Student: The nanobody covers a patch on the DUF3168 domain-containing protein from Hyphomicrobiales. The patch is built from helices, strands and loops, with greasy and charged side chains close together. These are the two sequences, each numbered sequentially along the chain shown.

Target: MTLVRDIIARLLELQTVFKTVGGAADFSLIEKRRSGTPAAYVMVADEASGENERVTGRILQRLETDIAVVIVTDNLSGARMGQAADDIEGLKAFVRARLIGFEPSDAAEPVSHISGDLIKAHGGAVWFEDRYSVPTYLEEQP

Starting nanobody: EVQLVESGGGVVQPGGSLRLSCVASRIDISLYSLAWYRQTPGNQRDWLATIDVAGYGYYADSVKGRFTVSRDNAKNTVYLQMNSLRPEDTALYYCRDRENDYWGQGTLVTVSS

Structure prediction before any mutation:
Amino acid sequence: MTLVRDIIARLLELQTVFKTVGGAADFSLIEKRRSGTPAAYVMVADEASGENERVTGRILQRLETDIAVVIVTDNLSGARMGQAADDIEGLKAFVRARLIGFEPSDAAEPVSHISGDLIKAHGGAVWFEDRYSVPTYLEEQP
Amino acid sequence: EVQLVESGGGVVQPGGSLRLSCVASRIDISLYSLAWYRQTPGNQRDWLATIDVAGYGYYADSVKGRFTVSRDNAKNTVYLQMNSLRPEDTALYYCRDRENDYWGQGTLVTVSS
Repeated sequence: MTLVRDIIARLLELQTVFKTVGGAADFSLIEKRRSGTPAAYVMVADEASGENERVTGRILQRLETDIAVVIVTDNLSGARMGQAADDIEGLKAFVRARLIGFEPSDAAEPVSHISGDLIKAHGGAVWFEDRYSVPTYLEEQP
Repeated sequence: EVQLVESGGGVVQPGGSLRLSCVASRIDISLYSLAWYRQTPGNQRDWLATIDVAGYGYYADSVKGRFTVSRDNAKNTVYLQMNSLRPEDTALYYCRDRENDYWGQGTLVTVSS
């Protein structure tokens, strides 16, 4: 799946604010390692196929793919200057600026934002999930 | 204290290839993503590639298709295979474990005719 990998690369380029940008494999290891914050984890959240779009010939279906970007930060105290980018609102803004309108290699349309949800906030840490739409196509192989 | 040691740099002709190594100690790299950066004088370090814990590589557009990152967890080592080298690839190359804030010392790559 190149969508997740293209999005990870997009978030890593040009002096990222995140200590870590990873996928599901990296996310699965959080409890087994010392994990730095701020971090972003990119995963497929949902996939839904449309109907076959061809009357004849090989199957072609639109695939509606929702990508979750889970943002984790423990910088809740707010900085007086320059550190606003490390709080949750600054991190959300960074991700949204990088991803809205970005065109991954296989995308049918540019990335658009769907929703944002607080997952949890306690103990000095915030976990926030942003969701993005990245539609693609599925096609029968020769 | 974690150490990252890069090696494999050198002088190479345009179109040539080099393989860089990053040997880690006092950290189990099987649990971490590691990354390659490069730096030219007077500039910030540029991200080039990251290898995740599952062994998949992510690449900056400037090196995609030419560079390949890989890992050998048994040797606690990450590699950067650089093909089709260009003069603009001349730089000091660094290995980094950003999750634990460790950098290597760097290895110099010079691409010149």

The structures and the binding outcomes are all computed, plausible perhaps, but not measured. What does the starting design touch?

Tutor: Its framework reaches the target's helices and the loop after them: Trp47 lies against the target's Ala9, Leu12 and Glu13, and Lys64 forms a salt bridge with the target's Asp6. CDR2 covers the target's Arg5, Ile8, Ala25, Asp26 and Leu29. CDR1 and CDR3 meet near the target's Arg33, where the binder's Glu99 forms a salt bridge.

Student: Take Tyr32 to Gln in CDR1 together with Tyr58 to Leu in CDR2. Is that mutant worth pursuing for binding?

Tutor: No, it is predicted to bind far worse, so the starting design remains the best design so far. There, Tyr32 lies against the target's Arg33 and its side chain hydrogen-bonds to the backbone of the target's Arg34, while Tyr58 covers the target's Arg5 and Ile8. The model places neither Gln32 nor Leu58 reliably. Losing two aromatic surfaces may be the reason, but the pair can't tell us which loss matters more.

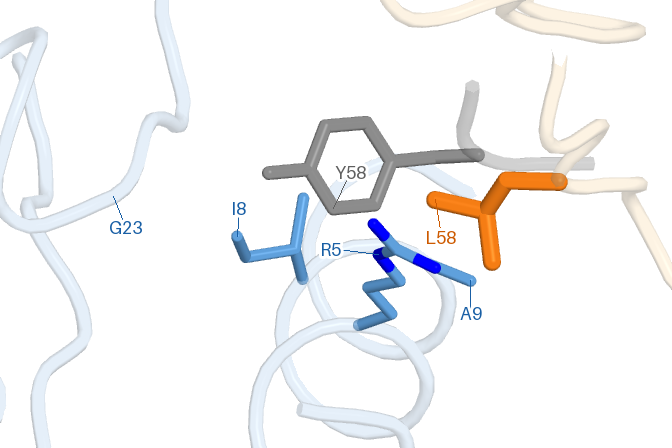
Tyr58 to Leu, with the old side chain in gray, the new one in orange and the target's Arg5, Ile8, Ala9 and Gly23 in blue. Throughout, dashed lines are the polar contacts of just the one model drawn; the text counts only contacts that most of the models share.

Student: Next, Leu31 to Val in CDR1 with Asn100 to Thr in CDR3. Which is predicted to bind the target more tightly, this mutant or the best design so far?

Tutor: The best design so far; the mutant is predicted to bind worse and is set aside. Leu31 makes a hydrogen bond from its own backbone to the target's Arg33, and Asn100 only grazes the target's Arg34. Neither replacement has a dependable modelled position, so the contacts don't explain the result, and the two edits can't be separated.

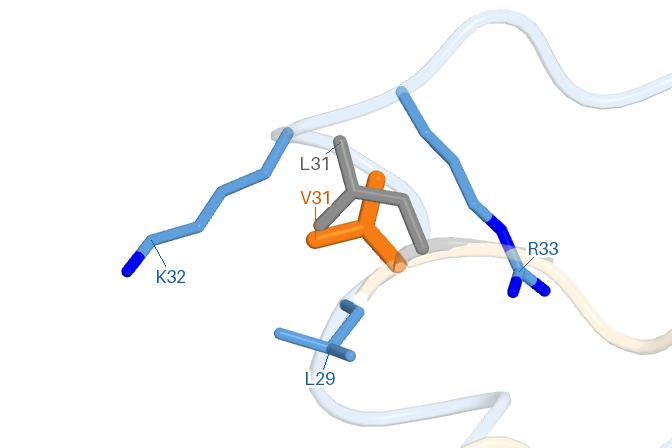
Leu31 to Val, shown with the target's Leu29, Lys32 and Arg33.

Student: Now a single edit in CDR1, Ser33 to Leu. Does it help or hurt binding?

Tutor: It helps, by prediction, and this mutant becomes the best design so far. Ser33 hydrogen-bonds to the target's Asp26. Leu33 gives that up and instead lies against the target's Thr20 and Asp26. A likely reason is that the larger, greasy side chain covers more of the surface than serine can. Nearby, the binder's Val53 gains a backbone hydrogen bond to the target's Asp26, and the binder's Arg98 gains one from its side chain to the backbone of the target's Lys19.

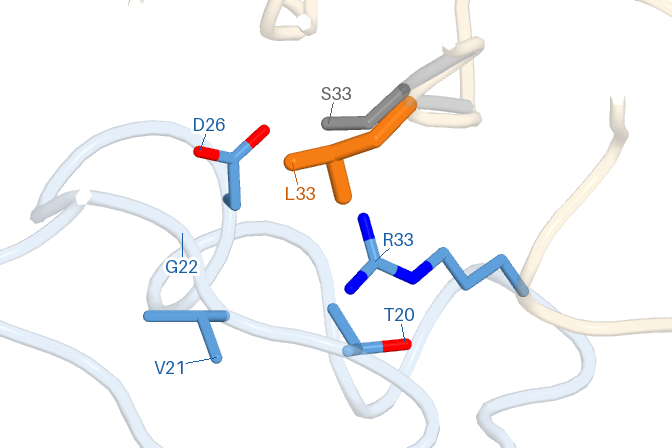
Ser33 to Leu, shown with the target's Thr20, Val21, Gly22, Asp26 and Arg33.

Student: Tyr32 again, this time alone and to Asp. Is it worth pursuing for binding?

Tutor: No, it is expected to bind worse, and the Leu33 design is kept. Tyr32 rests on the target's Arg33 and hydrogen-bonds to the backbone of the target's Arg34; Asp32 merely brushes Arg33. Opposite charges might look promising here, but no salt bridge is modelled. The smaller side chain probably can't replace the tyrosine's broad aromatic contact. The binder's Glu99 also swaps its contacts with the target's Thr20 for a hydrogen bond to the target's Ser35.

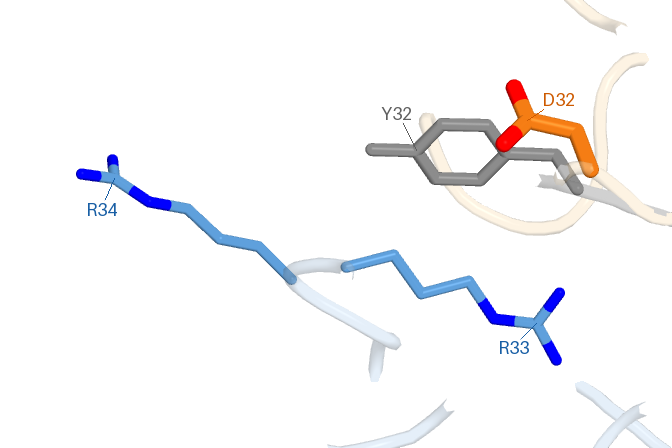
Tyr32 to Asp, shown with the target's Arg33 and Arg34.

Student: In CDR3, compare the Glu99 to Trp mutant with the best design so far. Which should bind more tightly?

Tutor: The best design so far, by a wide margin in the predictions, so Glu99 stays. It forms a salt bridge with the target's Arg33, hydrogen-bonds to the target's Thr20 and to the backbone of the target's Gly36, and touches the target's Ser35. Trp99 has no reliable modelled position. Tryptophan is large but uncharged, so it can't pair with Arg33, which probably accounts for at least part of the loss.

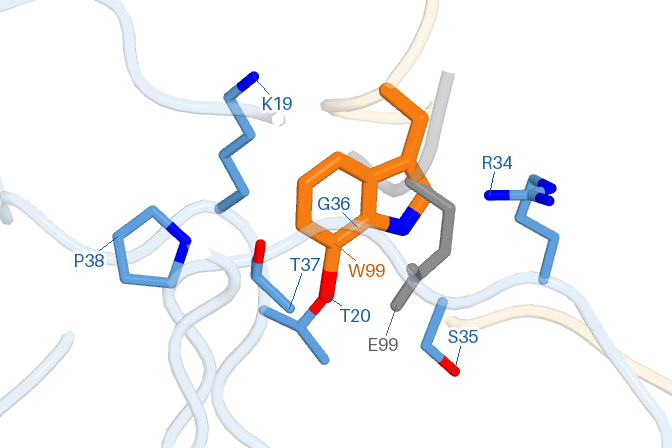
Glu99 to Trp, shown with the target's Lys19, Thr20, Arg34, Ser35, Gly36, Thr37 and Pro38.

Student: Two edits together: Tyr56 to Asp in CDR2 and Arg98 to Met in CDR3. Help or hurt?

Tutor: Help, according to the prediction, and both are carried forward in the new best design so far. Tyr56 lies against the target's Arg5, whereas Asp56 forms a salt bridge with it. Arg98 hydrogen-bonds to the backbone of the target's Phe18 and Lys19; Met98 drops those bonds and rests on the target's Thr20. The binder's Glu99 loses its hydrogen bond to Thr20. The new charge pairing at Arg5 is a plausible contributor, but the edits came together, so neither earns the credit alone.

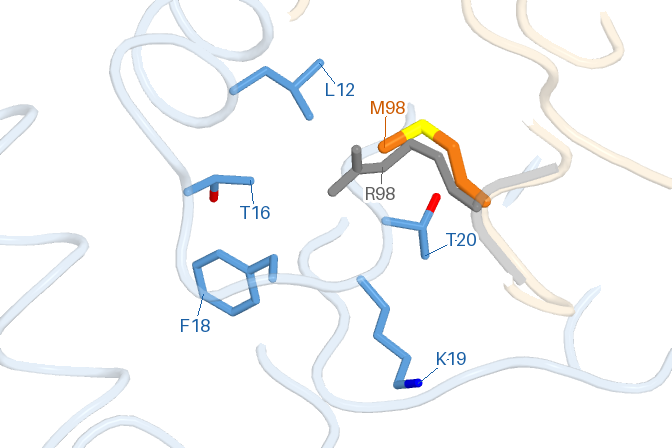
Arg98 to Met, shown with the target's Leu12, Thr16, Phe18, Lys19 and Thr20.

Student: What about Val53 to Thr in CDR2 with Asn100 to Asp in CDR3? Is this mutant worth pursuing for binding?

Tutor: Yes, it is predicted to bind better, and it becomes the best design so far. Val53 touches the target's Ala25, Asp26 and Leu29 and makes a backbone hydrogen bond to Asp26. Thr53 keeps that bond, adds a second hydrogen bond to Asp26 and still touches Asp26 and Leu29. Asn100 hydrogen-bonds to the target's Arg34, while Asp100 only skims it. Threonine's polar group may suit Asp26 better than valine does, though the pair doesn't prove it. The binder's Leu31 also settles against the target's Leu29, and its Arg96 gains a hydrogen bond to the backbone of the target's Lys19.

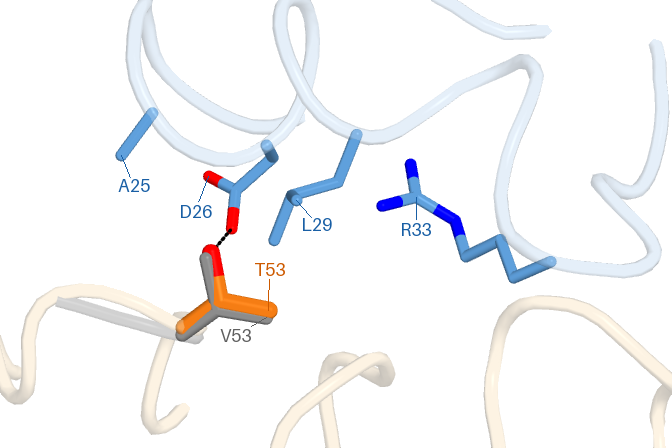
Val53 to Thr, shown with the target's Ala25, Asp26, Leu29 and Arg33.

Student: Then Ser30 to Trp in CDR1. Which is predicted to bind more tightly, the mutant or the best design so far?

Tutor: The best design so far; the mutant is predicted to be far worse and is dropped. Ser30 only just reaches the target's Leu29, and Trp30 makes no lasting contact with the target at all. Further away, the binder's Asp61 loses a backbone hydrogen bond to the target's Glu13. Those small changes don't really explain so large a drop.

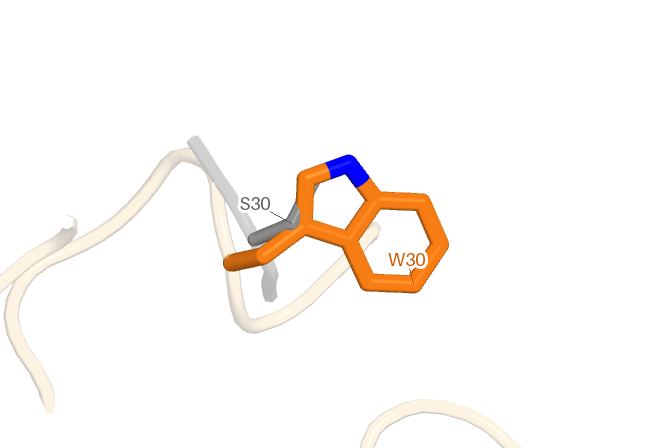
Ser30 to Trp, with no target residue close enough to be drawn.

Student: Back in CDR2, Asp56 to Tyr comes with Gly57 to Glu. Does that help or hurt binding?

Tutor: It hurts, in the prediction, so Asp56 and Gly57 stay. Asp56 has its salt bridge with the target's Arg5, and Tyr56 finds no stable contact here. Residue 57 merely grazes Arg5 as either glycine or glutamate. Losing the charge pair is a reasonable explanation, but the double edit leaves it unproven. The binder's Leu31 and Thr53 also lose contact with the target's Leu29 and Asp26, respectively.

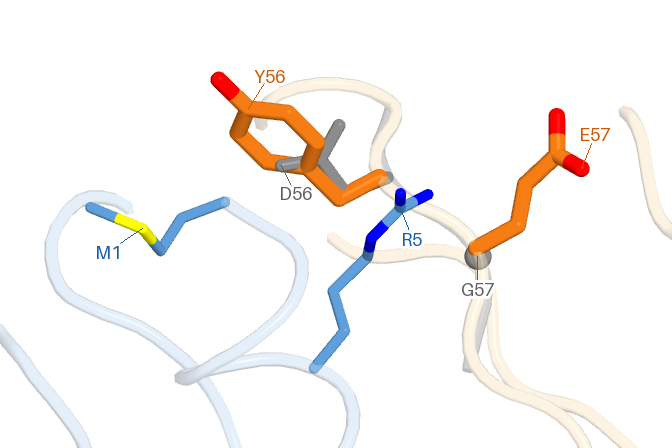
Asp56 to Tyr and Gly57 to Glu, shown with the target's Met1 and Arg5.

Student: Asp52 sits close to the target's Asp26, which has the same charge. Is the mutant with Asp52 to Ile and Tyr59 to Trp, both in CDR2, worth pursuing for binding?

Tutor: No, it is expected to bind far worse, and the best design so far is unchanged. Asp52 does touch Asp26 despite the like charges, and Tyr59 skims the target's Ala9. Neither Ile52 nor Trp59 is placed with any certainty. Removing a like charge might have been expected to help, so the contacts leave this result unexplained.

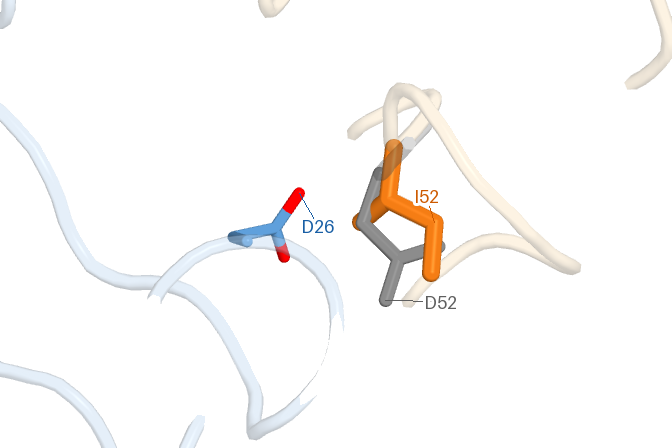
Asp52 to Ile, shown with the target's Asp26.

Student: In CDR3, compare the best design so far with a mutant carrying Met98 to Arg and Glu99 to Lys. Which should bind more tightly?

Tutor: The best design so far, and the predicted gap is large. Met98 rests on the target's Thr20. Glu99 touches Thr20, pairs with the target's Arg33 and hydrogen-bonds to the target's Gly36 through both its backbone and its side chain. Neither new side chain has a trustworthy modelled position. Lysine would bring a positive charge towards the positive Arg33, a likely source of trouble, though the return of Arg98 could contribute too.

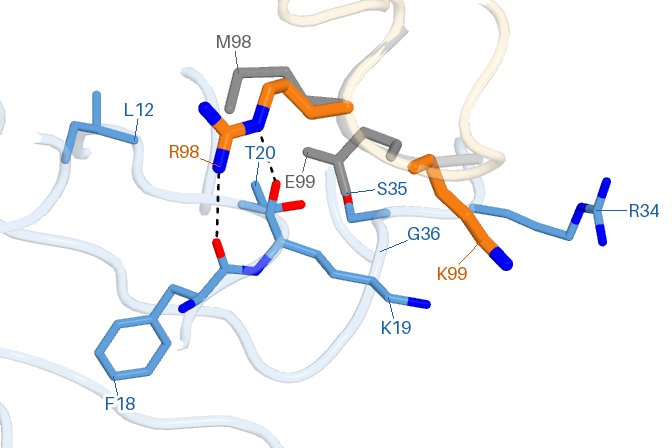
Met98 to Arg and Glu99 to Lys, shown with the target's Leu12, Phe18, Lys19, Thr20, Arg34, Ser35 and Gly36.

Student: Ser30 to Arg and Leu31 to Asn, side by side in CDR1: help or hurt?

Tutor: Hurt, and badly, by prediction; neither is kept. Ser30 just reaches the target's Leu29, but Arg30 holds no steady contact. Leu31 lies against Leu29 and makes a backbone hydrogen bond to the target's Arg33; Asn31 keeps only the bond. Polar asparagine is probably a poorer match for greasy Leu29. The binder's Tyr32 loses its contacts with the target's Arg33 and Arg34 as well, so the damage can't be pinned on one edit.

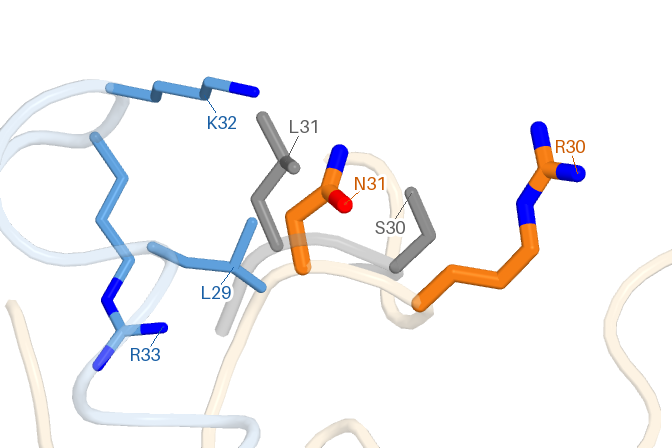
Ser30 to Arg and Leu31 to Asn, shown with the target's Leu29, Lys32 and Arg33.

Student: Suppose Leu33 becomes His in CDR1 and Thr53 becomes Arg in CDR2. Is that mutant worth pursuing for binding?

Tutor: No, it is predicted to bind far worse, so Leu33 and Thr53 stay. Leu33 rests on the target's Asp26, and Thr53 hydrogen-bonds to it. The new contacts look good by themselves: His33 hydrogen-bonds to Asp26 and touches the target's Thr20, and Arg53 forms a salt bridge with Asp26. But the whole binder shifts in the model, and Leu31 and Tyr32 lose their contacts with the target's Leu29 and Arg33. Local gains may not repay that disruption.

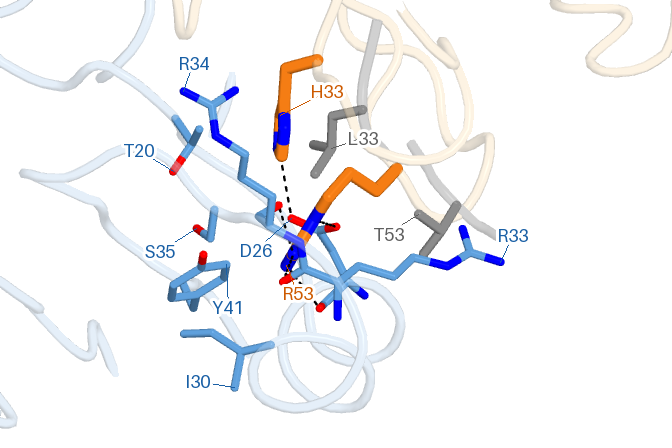
Leu33 to His and Thr53 to Arg, shown with the target's Thr20, Asp26, Ile30, Arg33, Arg34, Ser35 and Tyr41.

Student: And with Leu33 to Ser and Thr53 to Val, which restore the starting residues at both positions, which is predicted to bind more tightly?

Tutor: The best design so far; the mutant is predicted to be worse. Ser33 regains a hydrogen bond to the target's Asp26 but gives up leucine's contact. Val53 touches the target's Ala25, Asp26 and Leu29 but loses both of threonine's hydrogen bonds to Asp26. That agrees with the earlier gains at these positions, without dividing the loss between them.

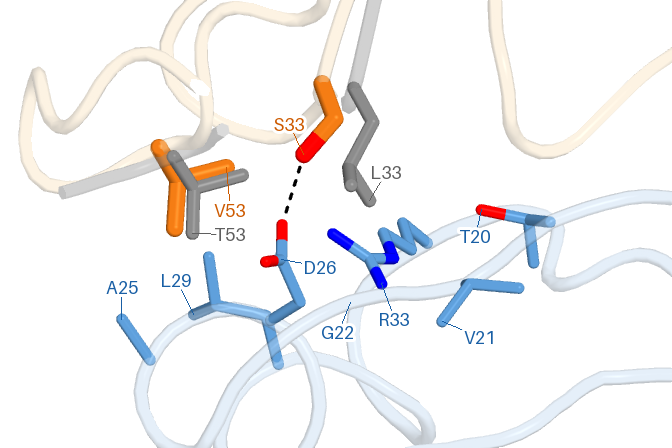
Leu33 to Ser and Thr53 to Val, shown with the target's Thr20, Val21, Gly22, Ala25, Asp26, Leu29 and Arg33.

Student: Thr53 to Arg once more, now with Tyr59 to Leu, both in CDR2. Help or hurt?

Tutor: Hurt, again by a large predicted margin, and the best design so far stands. Arg53 forms a salt bridge with the target's Asp26 but loses threonine's hydrogen bonds and sits near the target's Arg33, which is also positive. That like charge may offset the new pairing. Residue 59 only grazes the target's Ala9 before and after, and the binder's Leu31, Tyr32 and Leu33 all lose contacts.

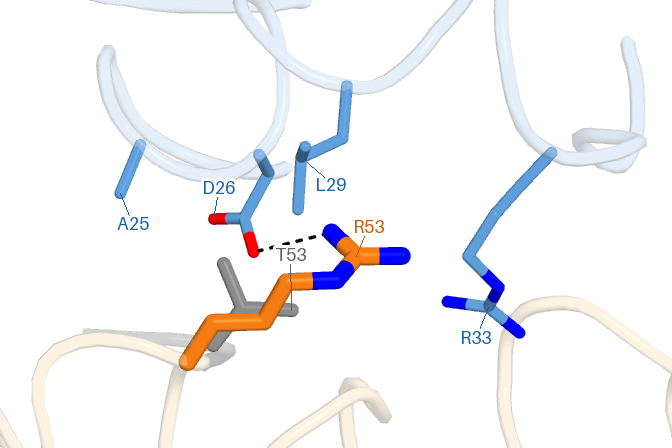
Thr53 to Arg, shown with the target's Ala25, Asp26, Leu29 and Arg33.

Student: So which design finishes as the overall best?

Tutor: The one carrying Ser33 to Leu, Tyr56 to Asp, Arg98 to Met, Val53 to Thr and Asn100 to Asp. It is predicted to bind far better than the starting design.

Final design: EVQLVESGGGVVQPGGSLRLSCVASRIDISLYLLAWYRQTPGNQRDWLATIDTAGDGYYADSVKGRFTVSRDNAKNTVYLQMNSLRPEDTALYYCRDMEDDYWGQGTLVTVSS

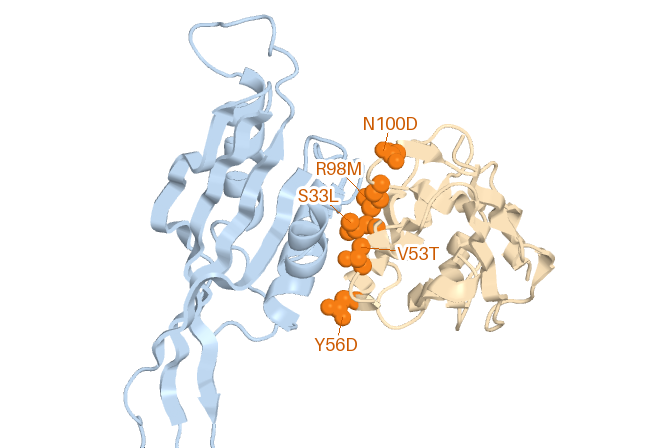
The whole final complex, with the target in pale blue, the binder in pale orange and the side chains that differ from the start as orange spheres.

Student: What does this target want from a binder, then?

Tutor: The predictions favor a greasy side chain at position 33, facing the target's Thr20 and Asp26; leucine beat serine there as a single edit. They favor an aromatic at 32, over the target's Arg33, and a negative charge at 99 to pair with that same arginine. Single edits support both, since Asp32 and Trp99 were each predicted to be worse.

Other lessons rest on paired edits, so hold them more loosely. A small polar threonine at 53 seems to suit the target's Asp26, better than valine or a bulky, positive arginine. A negative charge at 56 suits the target's Arg5, leucine at 31 suits the target's Leu29, and methionine at 98 seems preferable to arginine. Keeping Asp52, Tyr58 and Tyr59 also looks prudent.

Avoid tryptophan at 30, and be wary of arginine there. Avoid bringing positive charge towards the target's Arg33, and don't trust one attractive new contact if its neighbors lose theirs. Trp47 and Lys64 also touch the target, but neither was edited, so their importance remains untested.